Q: How does a binder grip a site that combines an exposed strand edge, aromatic side chains, small polar groups and charges of both signs? The target is a DUF2442 domain-containing protein, and its partner is a 94-residue minibinder.

Target sequence: MRTAVVYRTEAQKLKDEFEKANYNDAKDPQFEMCVFSDGKVAQRWLVGSGSCVWWDDIEDLYTVHIYAHPDYGTRVEWSDGKVEQL

Starting binder: SNVFRITREPLSPEKIKQVFDVLKDYAKEKFGDNPELYKKIIKALDGLEKKAKKETMSSLDILIEMHKAVSEVNPEVGDVMEDNFDDLMQPVLQ

Folding the sequences together gives this model.
């Protein structure tokens, strides 16, 4: 089991343009996730109503929230100290 | 409170209607002040709902395809609707 905190370092631009958009500031985390050994994910949003979301595969989460948004400057900070800048 | 699931399991036509009703209500709330933009968003959502029922889409399918379809109208709107999808679907997709 691995855990991470996820930031969108460029989201401030979109938040300023669409003030109704539900983004955190770039310096604040957007969500946390717990990734189980089989690749299943428990995600907890830290924006909006704080939804808890289950994913069958971490790749689906990455496809939807990360790979589709290269302009978000997504930073994934893993509990072991590893950092992904995507 | 409730665990919301993004899955590959096909949704019933009734559940698909509920999902798209929520998306259209949100589009009205956020973009209804811009009639031209709103009309295009609704047209995209109506088209996708028809496709989703025909192809028996899952919640994962709808999330991906909704982002694509709305982003063709306006990329920033597509991202806003995708970013709020999880909050919007809490009562519908359990």
């Amino acid at each position: 089991m691995r855990t991470a905190v996820v930031y969108r370092t460029e989201a401030q631009k979109l938040k300023d343009e669409f003030e109704k958009a539900n983004y955190n500031d770039a310096k604040d985390p957007q969500f946390e996730m717990c990734v189980f050994s089989d690749g299943k994910v428990a995600q907890r949003w830290l924006v909006g109503s704080g939804s808890c979301v289950w994913w069958d595969d971490i790749e689906d989460l990455y496809t939807v929230h990360i790979y589709a948004h290269p302009d978000y400057g997504t930073r994934v900070e893993w509990s072991d100290g590893k950092v992904e800048q995507l | 409170s409730n665990v919301f699931r993004i899955t590959r399991e096909p949704l019933s036509p009734e559940k698909i209607k509920q999902v798209f009703d929520v998306l259209k209500d949100y589009a009205k709330e956020k973009f209804g002040d811009n009639p031209e933009l709103y009309k295009k968003i609704i047209k995209a959502l109506d088209g996708l709902e028809k496709k989703a029922k025909k192809e028996t889409m899952s919640s994962l399918d709808i999330l991906i395809e909704m982002h694509k379809a709305v982003s063709e109208v306006n990329p920033e709107v597509g991202d806003v609707m995708e970013d709020n999808f999880d909050d919007l679907m809490q009562p519908v997709l359990q």

A: It has to match backbone hydrogen bonds, nonpolar packing and charge together. Here the binder's N-terminal loop pairs with the target strand, while its third and fourth helices cover the neighboring surface. All structures and outcomes here are computed predictions, not laboratory measurements. Each design is compared with the parent, the best design so far.

Q: Does valine 80 to arginine, in helix 4, make a better or a worse binder?

A: Val80 rests against target Phe18. The prediction is neither: binding stays comparable, and the parent stands. Arg80 keeps that contact and forms a salt bridge with target Glu19, but binder Glu76 leaves Phe18, so gains and losses may cancel.

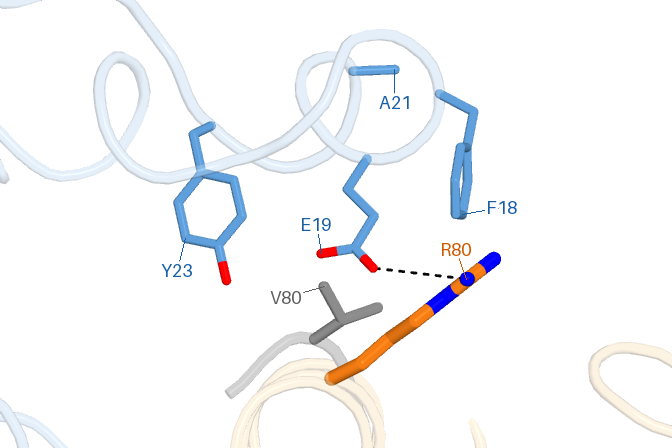
Valine 80 to arginine, with the old side chain gray, the new one orange, and target residues including Phe18 and Glu19 blue. These views use one predicted model apiece and draw its polar contacts as dashes; the text follows the consensus of the predictions, so the two can differ.

Q: Would you expect leucine 60 to alanine to help the binder engage?

A: Leu60, in helix 3, lies against target Asp60. The edit should hinder engagement and is dropped. Alanine still reaches Asp60, but hydrogen bonds to target Tyr72 and Ser51 disappear elsewhere. A smaller side chain may let the helices settle differently.

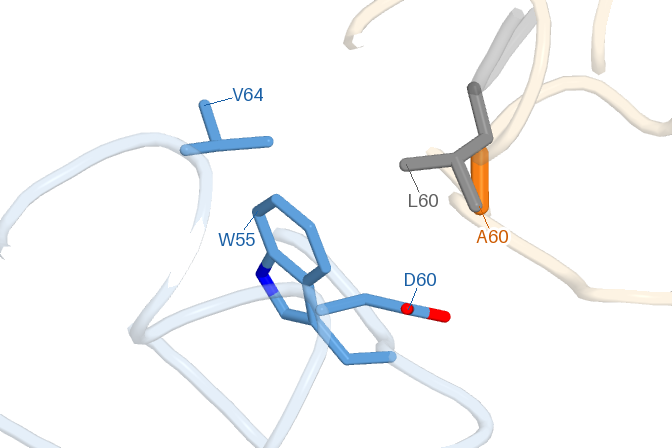
Leucine 60 to alanine, beside target Trp55, Asp60 and Val64.

Q: Is lysine 30 to asparagine good or bad news for binding?

A: Lys30, in helix 1, has no stable contact with the target. The predicted news is neither good nor bad, so lysine stays. Asn30 meets target Lys20, and binder Phe31 and Val77 settle against target Phe18, apparently adding little.

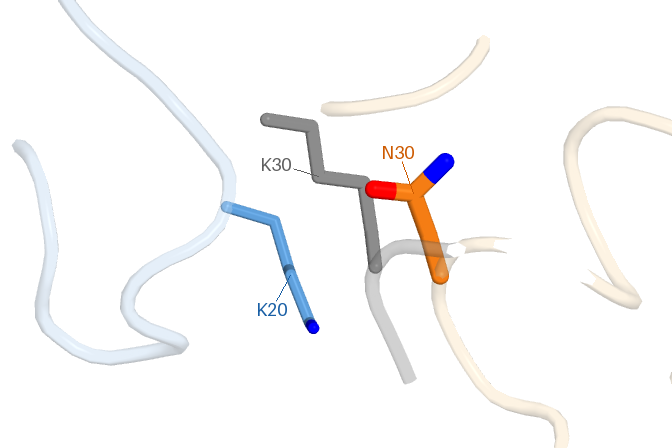
Lysine 30 to asparagine, beside target Lys20.

Q: Will glutamine 90 to valine let the binder engage more strongly?

A: Gln90, in helix 4, hydrogen-bonds to target Ser51. The design is predicted to engage about as strongly, and the parent stands. Valine cannot make that side-chain bond and only grazes Ser51, suggesting the bond is dispensable.

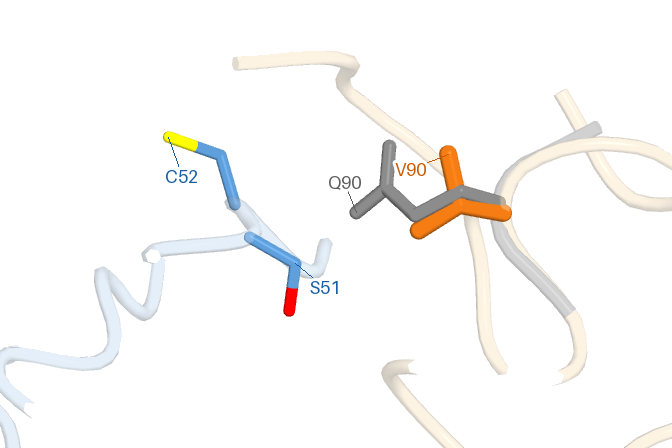
Glutamine 90 to valine, near target Ser51 and Cys52.

Q: Up, down or flat: how does lysine 30 to glutamine affect binding?

A: Lys30 again starts without a steady target partner. Predicted binding goes up, and this becomes the parent. Gln30 only brushes target Lys20 and Ala21, but binder Asn84 now bonds to the Ala21 backbone, and binder Asp83 switches a hydrogen bond from target Tyr23 to Asn24. The benefit may therefore be indirect. Binder Phe31 also meets target Phe18, though asparagine brings that contact, and removes the same charge, without improvement.

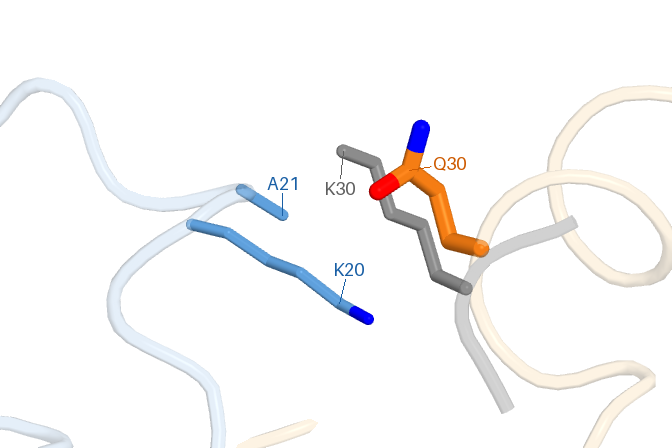
Lysine 30 to glutamine, near target Lys20 and Ala21.

Q: Is the binder better or worse with aspartate 87 to glutamate?

A: Asp87, in helix 4, hydrogen-bonds to target Ser49, including its backbone, and to Ser51. A worse binder is predicted, so aspartate stays. Glu87 still bonds to Ser49 but loses its backbone and Ser51. With charge unchanged, the extra length probably fits this loop poorly.

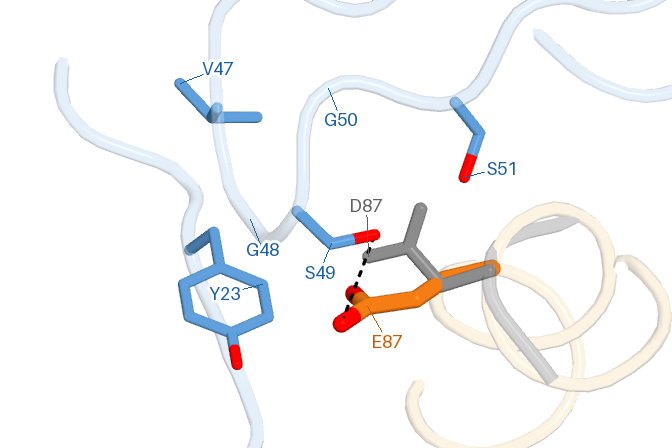
Aspartate 87 to glutamate, at the target loop containing Ser49 and Ser51.

Q: Should aspartate 79 to glutamine help engagement?

A: In this parent, Asp79 of helix 4 lightly touches target His69 and Tyr72. The edit is expected to hinder engagement and is left out. Gln79 lies against target Leu14 and Tyr72, so added contact does not explain the result; the lost negative charge may matter.

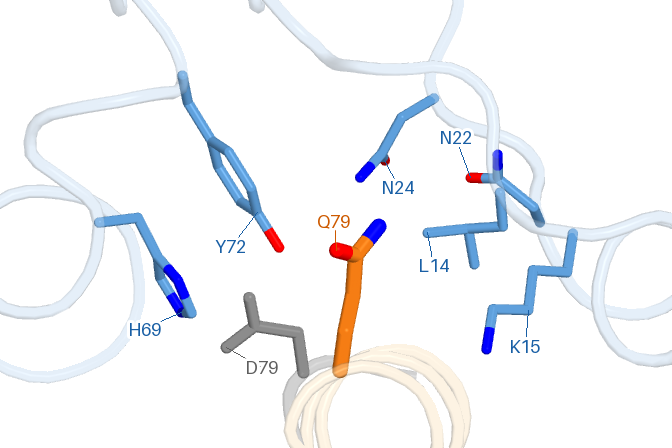
Aspartate 79 to glutamine, among target Leu14, His69 and Tyr72.

Q: What is the news for binding with phenylalanine 31 to tryptophan?

A: Phe31, in helix 1, sits against target Phe18. The prediction is bad news, and the parent stands. Trp31 still meets Phe18, but hydrogen bonds from binder Asn84 to target Ala21 and binder Asp86 to target His65 vanish. The larger ring may nudge helix 4 out of place.

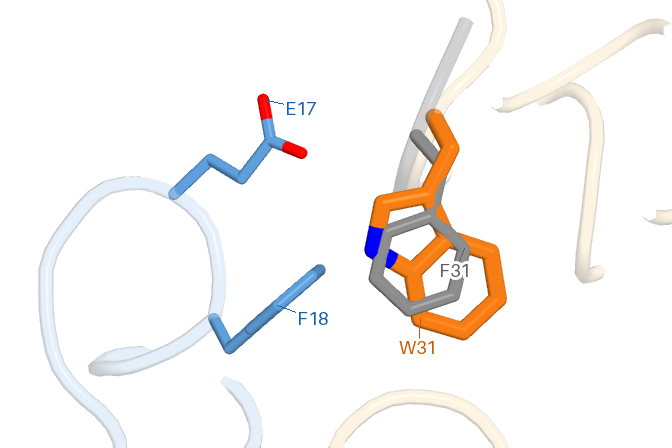
Phenylalanine 31 to tryptophan, beside target Glu17 and Phe18.

Q: Will the binder hold more strongly with leucine 60 to lysine?

A: Leu60 leans on target Asp60. The modelled binder holds less strongly, so leucine stays. Lys60 touches Asp60 without forming a salt bridge, and bonds to target Tyr72 and His65 are lost elsewhere. Together with alanine, this suggests a need for nonpolar bulk despite the nearby acid.

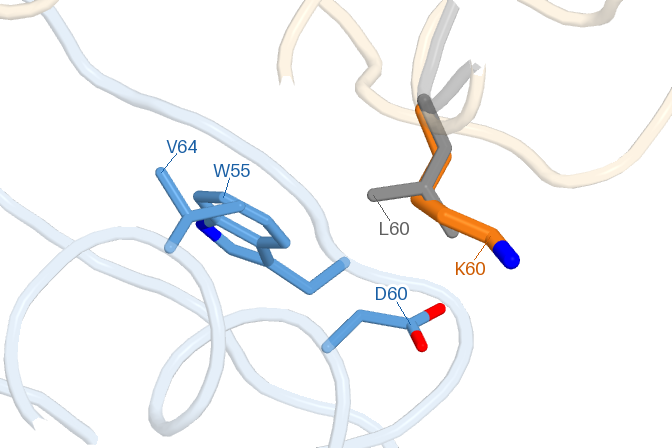
Leucine 60 to lysine, beside target Trp55, Asp60 and Val64.

Q: Is binding up, down or flat with aspartate 87 to threonine?

A: Asp87 bonds to the target's Ser49 and Ser51. Predicted binding is flat, and the parent stands. Thr87 retains a bond to Ser49, while binder Asp86 picks up Ser51. Threonine gives up the same loop bonds as glutamate, so its compactness or its neighbor's compensation may make the difference.

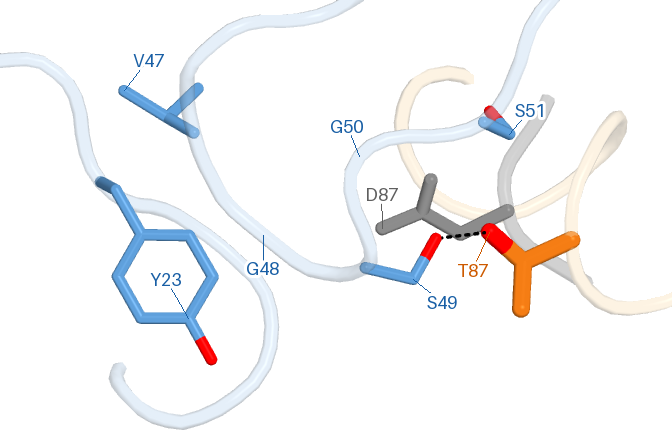
Aspartate 87 to threonine, near target Ser49, Gly50 and Ser51.

Q: Does glutamate 76 to arginine give a better or a worse binder?

A: Glu76, in helix 4, contacts target Lys15 and Phe18, close to the like charge of Glu17. The design stays comparable in the prediction and is not kept. Arg76 retains Phe18 and forms a salt bridge with target Asp16. Competition from water may leave that pairing worth little.

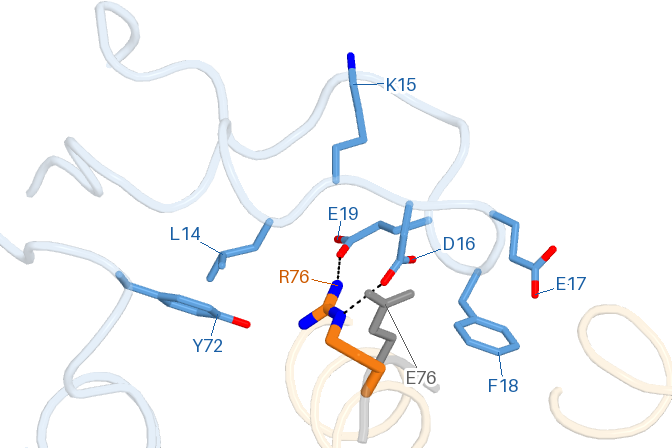
Glutamate 76 to arginine, near target Lys15, Asp16, Glu17 and Phe18.

Q: Would you expect asparagine 2 to arginine to help?

A: Asn2, in the N-terminal loop, skims target Ser49, Gly50 and Cys52. The edit is predicted to hinder engagement, so asparagine stays. Arg2 brushes only Cys52, and binder Asp86 loses its bond to target His65. These contacts offer no clear cause.

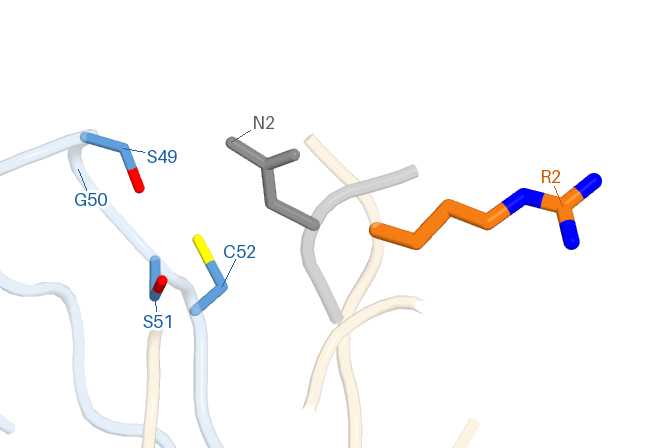
Asparagine 2 to arginine, near target Ser49, Gly50 and Cys52.

Q: Is arginine 8 to phenylalanine good or bad news?

A: Binder Arg8, in the same loop, forms a salt bridge with target Asp60. It is very bad news for predicted binding, and the parent stands. The design has no reliable placement on the target, so its contacts cannot be read. Arginine's positive charge plausibly anchors the loop at this acidic patch.

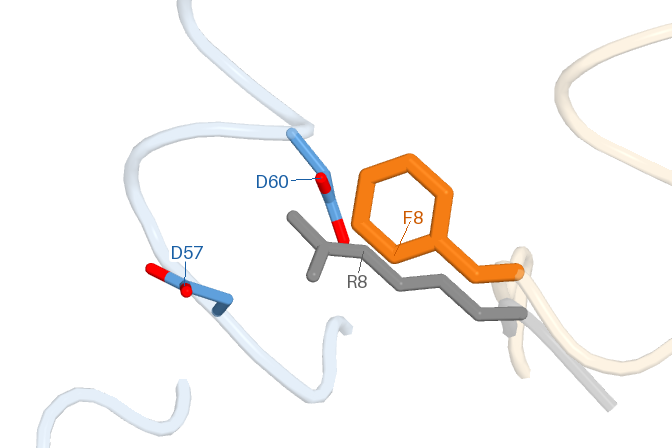
Arginine 8 to phenylalanine, with target Asp57 and Asp60.

Q: Will histidine 67 to methionine let the binder engage more strongly?

A: His67, in helix 3, makes only glancing contact with target Ala68 and His69. The design is predicted to engage far less strongly and is dropped. Met67 grazes target Val64 and Ala68. Elsewhere, binder Asp83 loses its bonds to target Arg8 and Asn24, and binder Phe31 leaves target Phe18. Histidine may help position the surrounding interface despite touching so little.

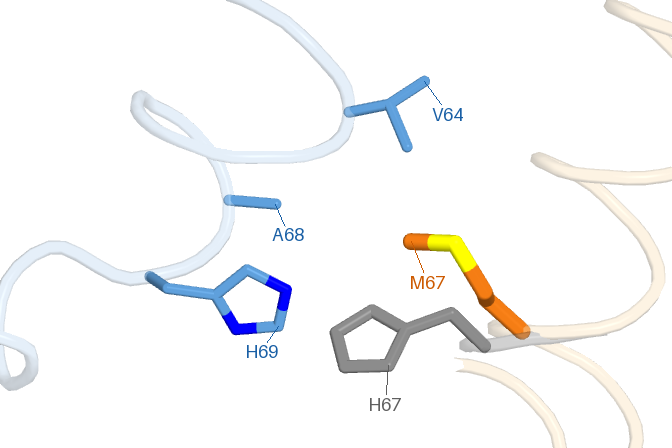
Histidine 67 to methionine, near target Val64, Ala68 and His69.

Q: Up, down or flat for glutamate 82 to asparagine?

A: Glu82, in helix 4, lies against target His69 and hydrogen-bonds to it. Computed binding goes up, making this the parent. Asn82 keeps those contacts and bonds to the backbone of target Val64, while binder His67 settles onto target Ala68. An amide can donate a hydrogen bond to a backbone carbonyl, as a carboxylate cannot, which may explain the gain.

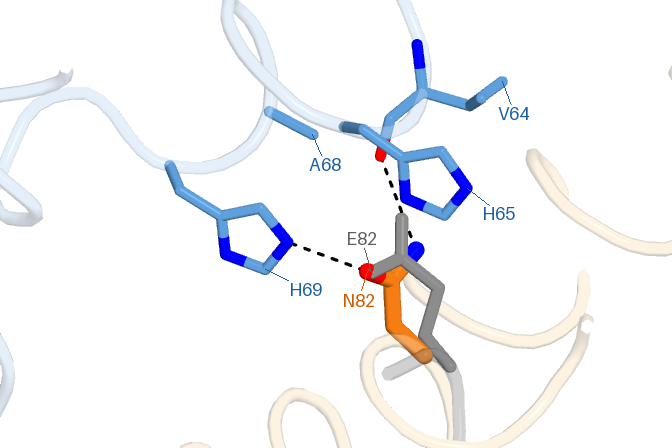
Glutamate 82 to asparagine, among target Val64, His65, Ala68 and His69.

Q: Should aspartate 83 to glutamine help the binder engage?

A: Asp83, in helix 4, forms a salt bridge with target Arg8 and hydrogen-bonds to target Asn24 and Tyr72. The edit is expected to hinder engagement, so aspartate stays. Gln83 bonds to target Asn22, Asn24 and Tyr72, but neutral hydrogen bonds apparently cannot replace the charge pair.

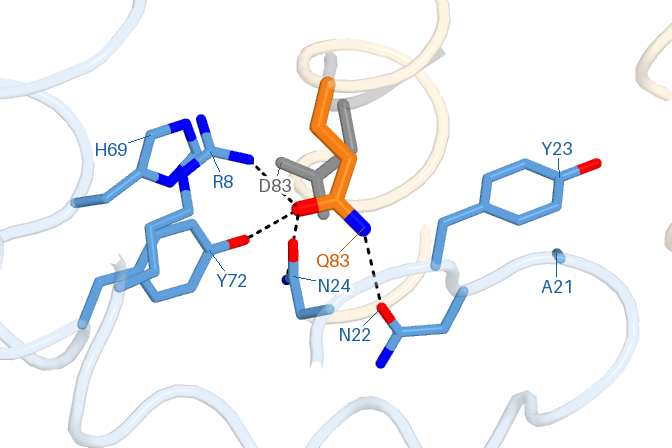
Aspartate 83 to glutamine, among target Arg8, Asn22, Asn24 and Tyr72.

Q: Does aspartate 86 to glutamate bring good or bad news?

A: Asp86, also in helix 4, bonds to target Trp45 and His65 and rests against Trp45 and Val53. The predicted news is neither, and the parent stands. Glu86 keeps the packing and the His65 bond, which seem sufficient without the bond to Trp45.

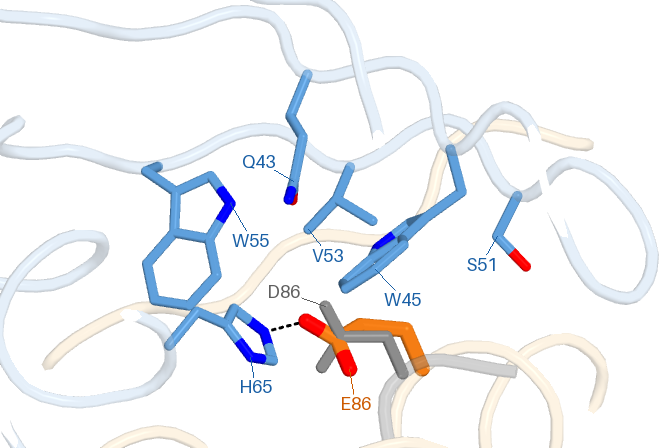
Aspartate 86 to glutamate, among target Trp45, Val53 and His65.

Q: Will the binder engage more strongly with phenylalanine 4 to valine?

A: Phe4, in the N-terminal loop, pairs backbone to backbone with target Cys52 and Trp54 and touches Val53. Yes, more strongly in the prediction, and this becomes the parent. Val4 keeps the same contacts. Binder Arg8 gains a backbone hydrogen bond with target Asp56, while binder Asp87 loses a bond to target Ser49. The Asp56 bond also appears in poorer designs, so contacts leave the gain unexplained. Valine's preference for extended backbones may favor the pairing.

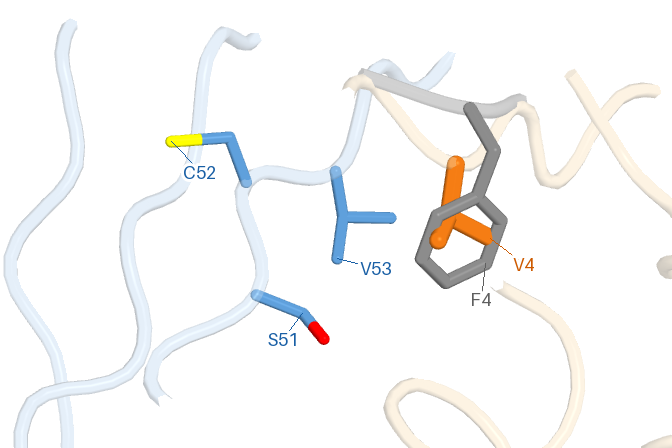
Phenylalanine 4 to valine, beside target Ser51, Cys52 and Val53.

Q: Is binding up, down or flat with proline 75 to lysine?

A: Pro75, in helix 4, has no lasting target contact. Predicted binding is flat, so proline stays. Lys75 forms a salt bridge with target Asp71, perhaps too peripheral to matter.

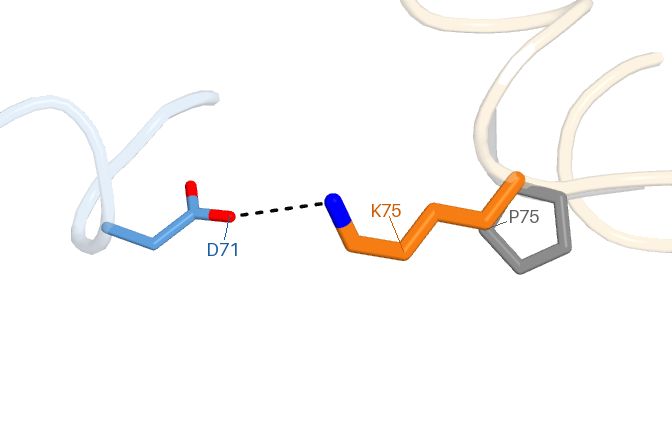
Proline 75 to lysine, near target Asp71.

Q: Which design is best overall?

A: The one carrying lysine 30 to glutamine, glutamate 82 to asparagine and phenylalanine 4 to valine. It is predicted to be far better than the start, with a confidently modelled interface.

Final binder: SNVVRITREPLSPEKIKQVFDVLKDYAKEQFGDNPELYKKIIKALDGLEKKAKKETMSSLDILIEMHKAVSEVNPEVGDVMNDNFDDLMQPVLQ

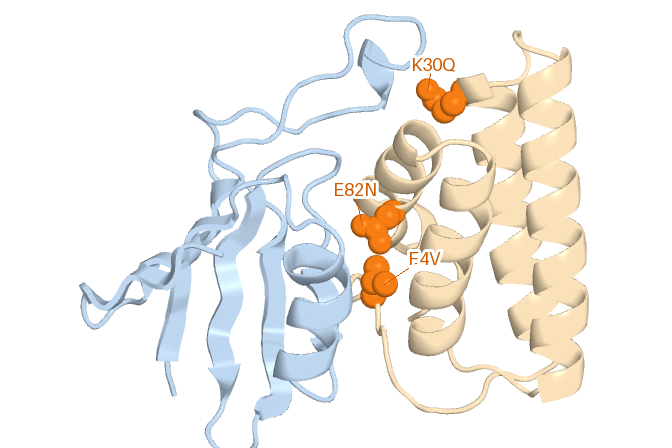
The final complex, with the target pale blue, the binder pale orange and side chains that differ from the start as orange spheres.

Q: What does this target want from a binder?

A: The predictions favor backbone pairing through binder positions 4 and 6 along target Cys52 to Trp54, with valine preferred to phenylalanine at 4. They favor keeping the charge pairs of binder Arg8 with target Asp57 and Asp60, and of binder Asp83 with target Arg8.

Along the binder's helix 4, short polar side chains fare well: aspartate at 79, asparagine at 82, and aspartate or threonine at 87, while 86 accepts either acid. Binder Leu60, Phe31 and especially His67 appear to support the fit, and glutamine is preferred at 30.

The predictions argue against neutralizing those charge pairs, enlarging positions 31 or 87, shrinking or charging 60, and placing arginine at 2. Extra salt bridges from binder positions 75, 76 and 80 bring no predicted benefit, so a new contact alone is no reason to keep an edit.